Scientist: The target is Luminal-binding protein 3-like, from Viridiplantae: MVKEAEMFAEEDKKIKESINAKNRFENYVYNMKSTINDKDKLADKIESDDKEMMESALKEAMEWLDDNQKAEKEDFDEKLKELEQVCNPIIKKVYDKSGGARSPSESDDDDDNIHEL

The starting nanobody, numbered sequentially along the chain, is: QVQLVESGGGSVQAGGSLRLSCAASGKILLISTMGWFRQAPGKEREGVAALKLIRGTTYYADSVKGRFTVSLDNAKNTVYLQMNSLKPEDTALYYCAAMRPFRDGWEDPSPYAYWGQGTQVTVSA

Structure prediction before any mutation:
Amino acid sequence: MVKEAEMFAEEDKKIKESINAKNRFENYVYNMKSTINDKDKLADKIESDDKEMMESALKEAMEWLDDNQKAEKEDFDEKLKELEQVCNPIIKKVYDKSGGARSPSESDDDDDNIHEL
Amino acid sequence: QVQLVESGGGSVQAGGSLRLSCAASGKILLISTMGWFRQAPGKEREGVAALKLIRGTTYYADSVKGRFTVSLDNAKNTVYLQMNSLKPEDTALYYCAAMRPFRDGWEDPSPYAYWGQGTQVTVSA
């Protein structure tokens, strides 16, 4: 009785964790696609080779997701980290070169207050 | 894009040990799995061992389990294959290979996009 209830609760927990990890993965993919395709964000600021690499990784991530809707949490987390390792350094490079559209004070502004970071 | 350079091959008597190295350079953040393959004369290339870079999961062919160990030195971007208790049937050309993210099949050569030149391992009886 108690052992069986613990098994069902553990199974439910695994399913919830997998769904949450899937959502984090999807959110990253869609947010990154928006960022690199929006001219008001970074679309015109990414070097062409870097953009091709990000687009290829994002396309492959979506294809993987379509084939792996029921993957485990650990699979989604691993794939997200792999994708972040491709995309995050490129995004950082763009912000470093442009001084961050919102940098601090020299500017000035997203900010509205604070920024020495 | 990604370049792989193997080293450490050579000749050894049965029961001996060798350590192969595979140094990765270039756009190394494009790779998710590094694998070791071997090809003996007259045979197809076969998977020997592999390591997933993020999770650290290792895989081994049954014929080498307990004798070979794959490991990673992140600081040097280098994967090692420690080969112990070598047998004549381990004689082969050994290749390092790397797989892009979102691929599966650690033992199959086809998903591996990047390959080294190979390093010869010869084990005498």

Colleague: Structures and outcomes alike are computed predictions, with no lab measurement behind them.

Scientist: Round one is R55L/R100K/F102M/D104N. The binder's Arg55 contacts target Glu74, Asp75 and Glu78, and its Arg100 contacts target Ser56 and Glu60. Phe102 rests against target Phe25, Glu60, Ala61, Trp64, Lys79 and Leu83, while Asp104 has no steady partner. Should this variant keep, gain or lose binding?

Colleague: It is likely to lose a great deal, and has no reliable pose. Leucine cannot replace Arg55's salt bridge, which may contribute, but the four mutations share the result.

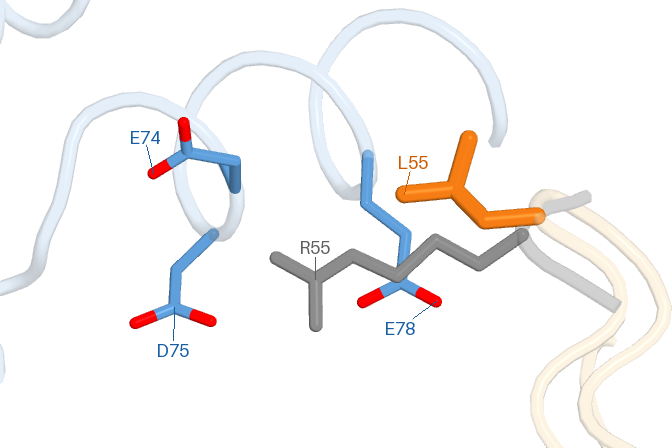
R55L overlaid on the starting pose near target Glu74, Asp75 and Glu78, with the old side chain gray, the new orange and target residues blue. The close-ups each come from a single predicted structure, whose polar contacts are dashed; the discussion ignores those that don't recur across predictions.

Scientist: In the binder's CDR3, Pro101 lies against target Glu82. Does P101K make the association less stable?

Colleague: Yes, far less stable in the prediction, with no dependable pose. Lysine might seem suited to an acidic neighbor, but proline's rigid ring probably shapes the loop.

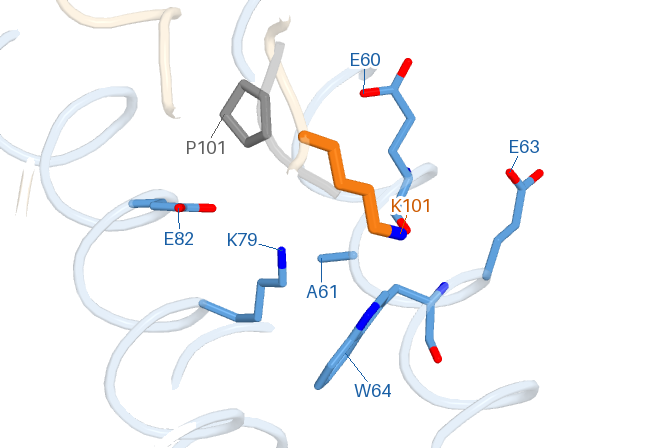
P101K overlaid on the starting pose near target Glu60, Trp64 and Glu82.

Scientist: Leu29, in CDR1, touches target Gln85. Does L29Q make the binder stick better?

Colleague: Yes, predicted binding improves, making this the current lead. Gln29 touches target Gln85 and also Val86. A polar side chain may suit this partly polar spot better than leucine.

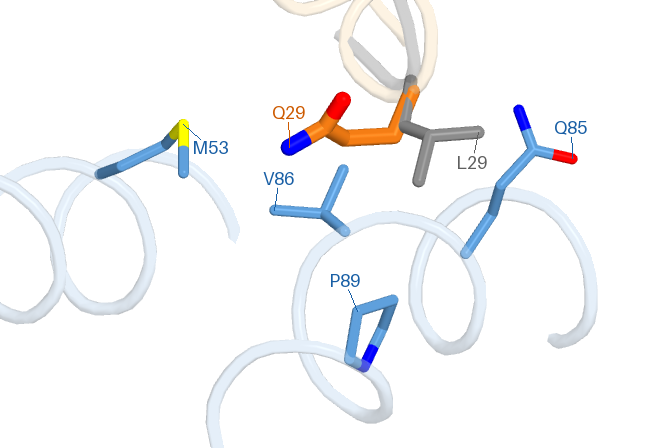
L29Q beside target Met53, Gln85 and Val86.

Scientist: F102L shrinks the binder side chain lying between target Phe25, Trp64, Leu83 and their neighbors. Has binding improved over the current lead?

Colleague: No, predicted binding is on a par, so Phe102 stays. Leucine gives up target Phe25 and Trp64 but hydrogen-bonds through the backbone to Glu82. Neighboring contacts shift too, and gains and losses seem to cancel.

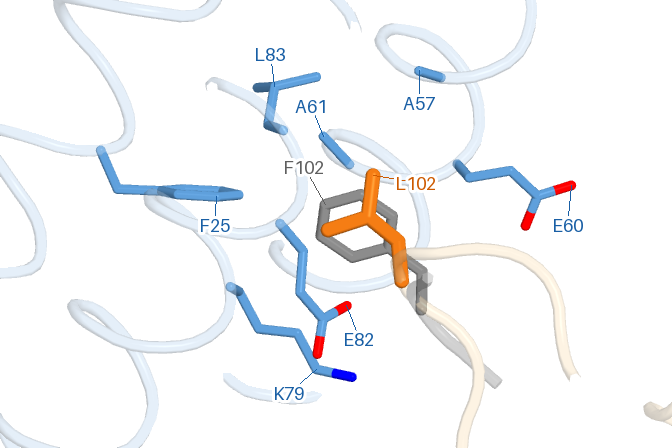
F102L among target Phe25, Ala61, Glu82 and Leu83.

Scientist: Next is Q29F/D108L. The binder's Gln29 touches target Gln85 and Val86, and Asp108 has no regular contact. Does this retain, exceed or fall short of the lead's binding?

Colleague: It falls short in the prediction. Phe29 keeps the same partners and Leu108 finds none, so contacts don't explain the decline. Exposing more hydrophobic surface could be the cost.

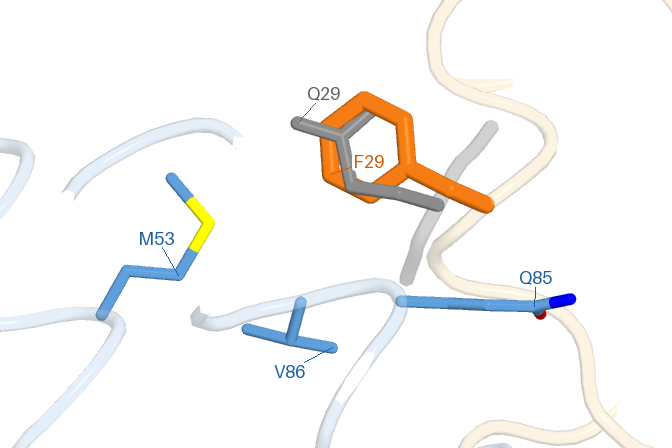
Q29F beside target Met53, Gln85 and Val86.

Scientist: What is expected of Q29W/L30K/R55Y/F102D? The binder's Gln29 and Leu30 cover target Met53, Gln85 and Val86, Arg55 pairs with target Asp75 and Glu78, and Phe102 fills the pocket by target Leu83.

Colleague: A large predicted loss, with no credible pose. Charges replace two hydrophobic contacts and Arg55's salt bridges become impossible, any of which could hurt.

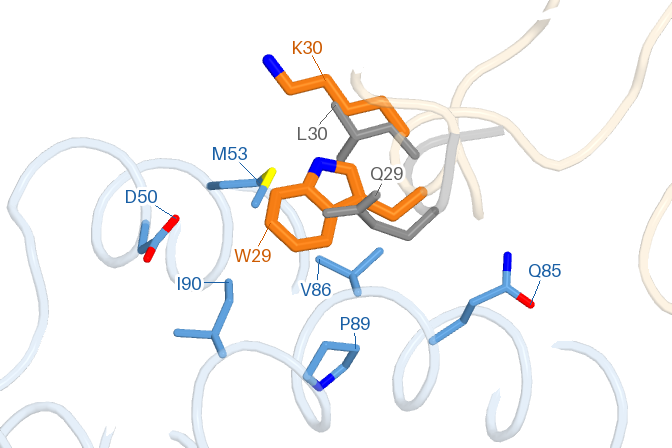
Q29W/L30K overlaid on the lead's pose near target Met53, Gln85 and Val86.

Scientist: In CDR2, Lys52 forms a salt bridge with target Glu78, close to target Lys79. Phe102 still occupies its pocket. Does K52R/F102L destabilize the complex?

Colleague: No, the modelled association becomes more stable, and both mutations enter the lead. Arg52 bridges target Glu78 and Glu82, while Leu102 reaches Phe25 and bonds through the backbone to Glu82. Since F102L alone changes little, arginine probably supplies the gain, at least alongside Leu102, by spanning both acids with its broad charged tip.

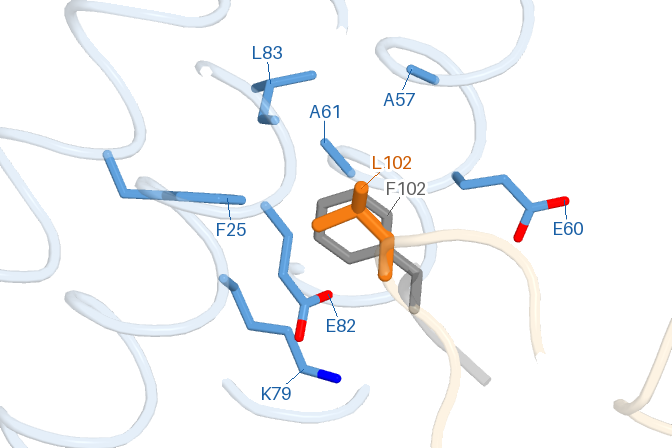
F102L among target Phe25, Glu60, Glu82 and Leu83.

Scientist: L30N/R52K/L102F/D104F reverses those two changes. It also replaces the binder's Leu30, on target Met53, and Asp104, which now hydrogen-bonds to target Trp64 and pairs with Lys79. Does it stick better?

Colleague: No, predicted binding is much worse. Asn30 still touches target Met53, but Lys52 and Phe102 lose the bonds to Glu82, and Phe104 merely leans on Trp64. The missing polar bonds plausibly add up.

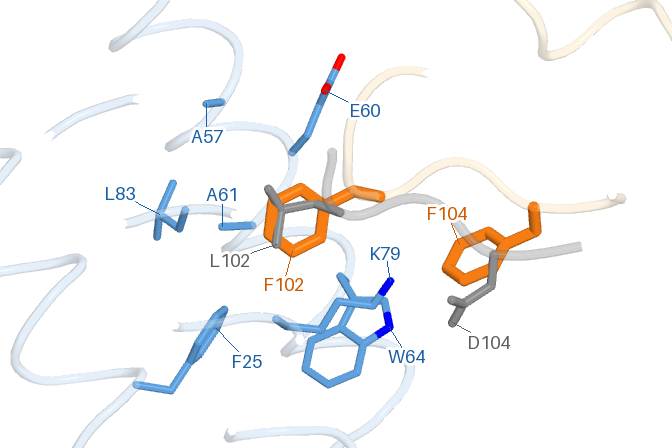
L102F/D104F near target Phe25, Trp64, Lys79 and Leu83.

Scientist: Thr33, in CDR1, makes no steady contact with the target. Does T33A improve on the current lead?

Colleague: No, computed binding declines. Ala33 makes no contact either, yet the binder's Arg52 loses its bridge to target Glu82 and its packing on Glu78, despite gains elsewhere. Threonine may help position that arginine.

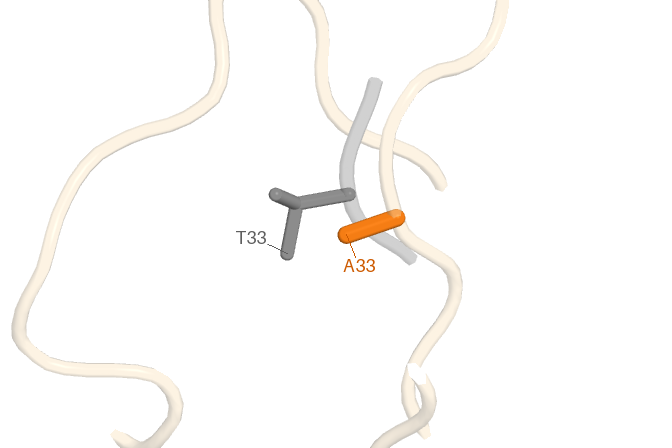
T33A, with no target residue close enough to draw.

Scientist: For S32A/E107D, the binder's Ser32 touches target Glu82, and Glu107 has no lasting partner. How does it measure up?

Colleague: It retains about the same predicted binding, and the lead is unchanged. Ala32 still touches target Glu82 and Asp107 stays unengaged, suggesting serine's hydroxyl is dispensable.

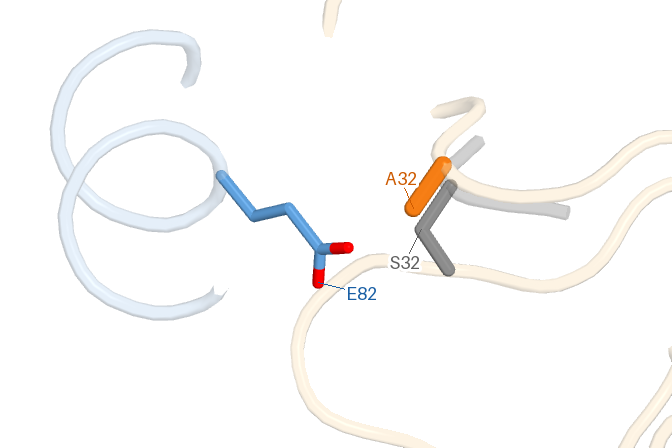
S32A beside target Glu82.

Scientist: The binder's Ile54 lies across target Glu78, Lys81 and Glu82. Its Arg103 pairs with target Glu60 and makes a backbone hydrogen bond to Lys79. Would I54P/R103Y keep, gain or lose binding?

Colleague: It is likely to lose heavily, and no pose is trustworthy. Proline could distort CDR2 and tyrosine cannot form the salt bridge, but their effects aren't separable.

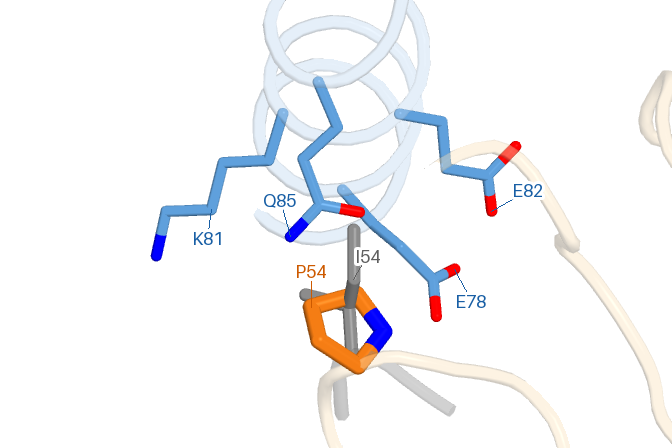
I54P overlaid on the lead's pose near target Glu78, Lys81 and Glu82.

Scientist: Consider I28T/S32A/I54V/P111Q. The binder's Ser32 touches target Glu82, Ile54 spans target Glu78, Lys81 and Glu82, and Ile28 and Pro111 have no steady partners. Is the association less stable?

Colleague: No, it is predicted to be more stable, so all four carry forward. Ala32 and Val54 keep the same partners, Thr28 and Gln111 gain none, and the binder's Arg103 loses its backbone bond. Contacts don't explain the improvement, and no single mutation can take credit.

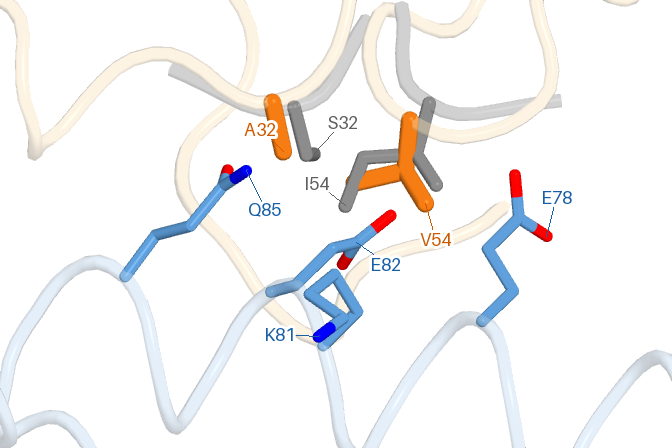
I54V/S32A beside target Glu78, Lys81 and Glu82.

Scientist: The binder's Ala32, Arg52, Val54 and Pro101 all meet target Glu82. Does A32Y/R52E/V54H/P101R make it stick better?

Colleague: No, predicted binding is far worse, without a convincing pose. Glu52 would face two target acids, larger side chains could crowd the helix, and the loop loses its proline.

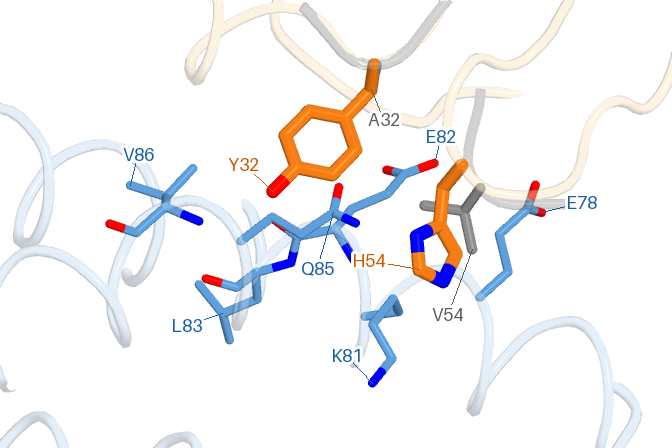
V54H/A32Y overlaid on the lead's pose near target Glu78, Lys81 and Glu82.

Scientist: L30F/R52F/V54I/R103I alters the binder's Leu30 on target Met53, Val54 by target Lys81, and the arginines pairing with target Glu78, Glu82 and Glu60. Is binding improved?

Colleague: No, it drops sharply in the prediction, and the pose is uncertain. Isoleucine already serves at position 54 in earlier leads, so losing both positive charges is a likelier cause, though unproven.

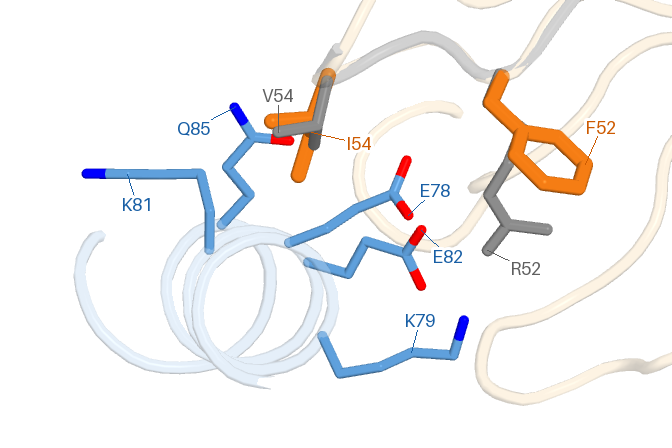
V54I/R52F overlaid on the lead's pose near target Glu78, Lys81 and Glu82.

Scientist: Now R52H/R100T/L102F/D104W. The binder's Arg52 bridges target Glu78 and Glu82, Arg100 bonds to target Ser56, Leu102 sits by target Leu83, and Asp104 holds target Trp64 and Lys79. Does it match the lead?

Colleague: Its predicted binding falls far short. His52 offers only hydrogen bonds to those acids, Thr100 just grazes target Glu60, and Trp104 has no steady contact. Phe102 regains target Trp64, but that apparently cannot offset the lost salt bridges and hydrogen bonds.

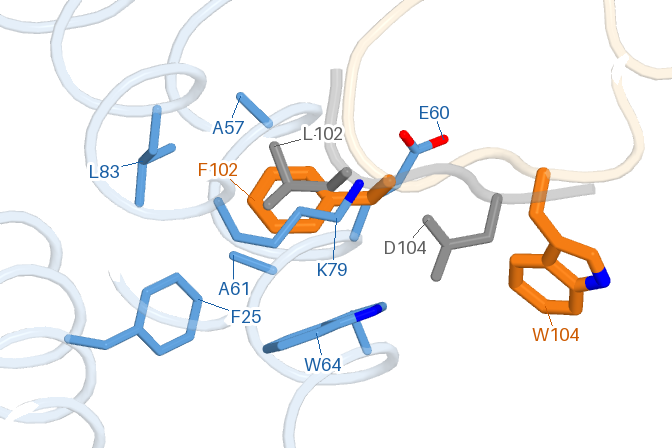
L102F/D104W near target Phe25, Trp64, Lys79 and Leu83.

Scientist: The binder's Gln29 now touches target Met53, Arg100 and Arg103 hold target Ser56 and Glu60, and Leu102 fills the pocket. What is expected of Q29L/R100Y/L102M/R103S?

Colleague: Binding is likely to fall steeply, and no pose is reliable. The variant undoes the helpful L29Q and removes two positive charges near target Glu60, and both changes may contribute.

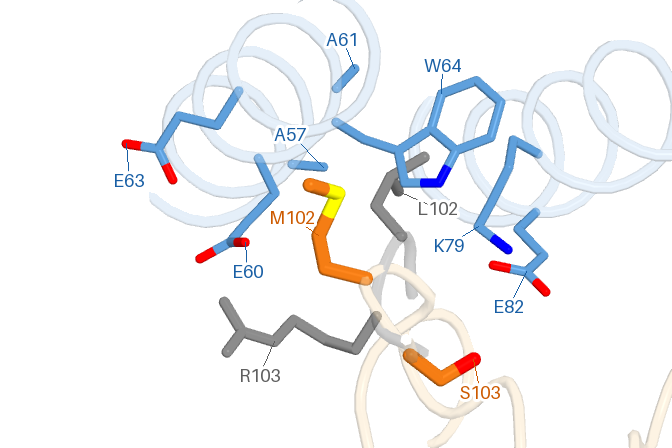
L102M/R103S overlaid on the lead's pose near target Glu60, Trp64 and Lys79.

Scientist: Which design is best overall?

Colleague: The round twelve design, carrying I28T/L29Q/S32A/K52R/I54V/F102L/P111Q. Its modelled interface is confident, and its predicted binding is far better than the start's: QVQLVESGGGSVQAGGSLRLSCAASGKTQLIATMGWFRQAPGKEREGVAALRLVRGTTYYADSVKGRFTVSLDNAKNTVYLQMNSLKPEDTALYYCAAMRPLRDGWEDPSQYAYWGQGTQVTVSA

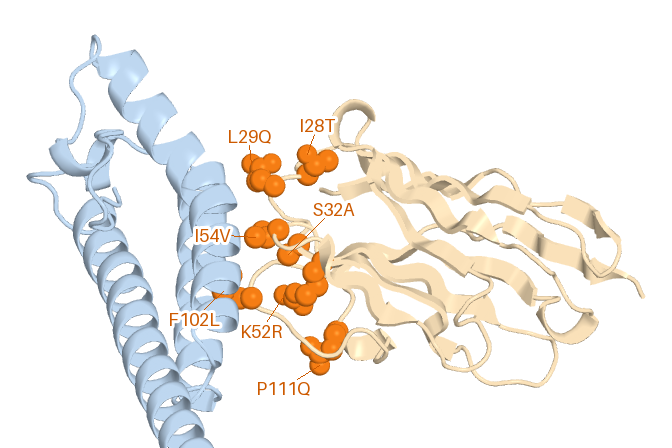
The whole final complex, with the target pale blue, the binder pale orange and side chains differing from the start as orange spheres.

Scientist: So what does this target want from a binder?

Colleague: The predictions favor positive charges along its acidic helices, around a hydrophobic anchor. Binder Arg52 pairs with target Glu78 and Glu82, Arg55 with Asp75 and Glu78, and Arg103 with Glu60, while Arg100 bonds to Ser56. Leucine or phenylalanine at binder position 102 fills the pocket by target Phe25, Ala61 and Leu83, and binder Asp104 complements target Trp64 and Lys79.

Around these, the binder does best with Pro101 and Thr33, probably for loop shape, along with polar Gln29, Leu30 against target Met53, a small residue at 32 and a compact hydrophobic one at 54. The predictions argue against lysine at 101 and alanine at 33. They also disfavor stripping the arginines, putting a charge in the pocket or swapping Asp104 for an aromatic, though that evidence comes only from combined mutations.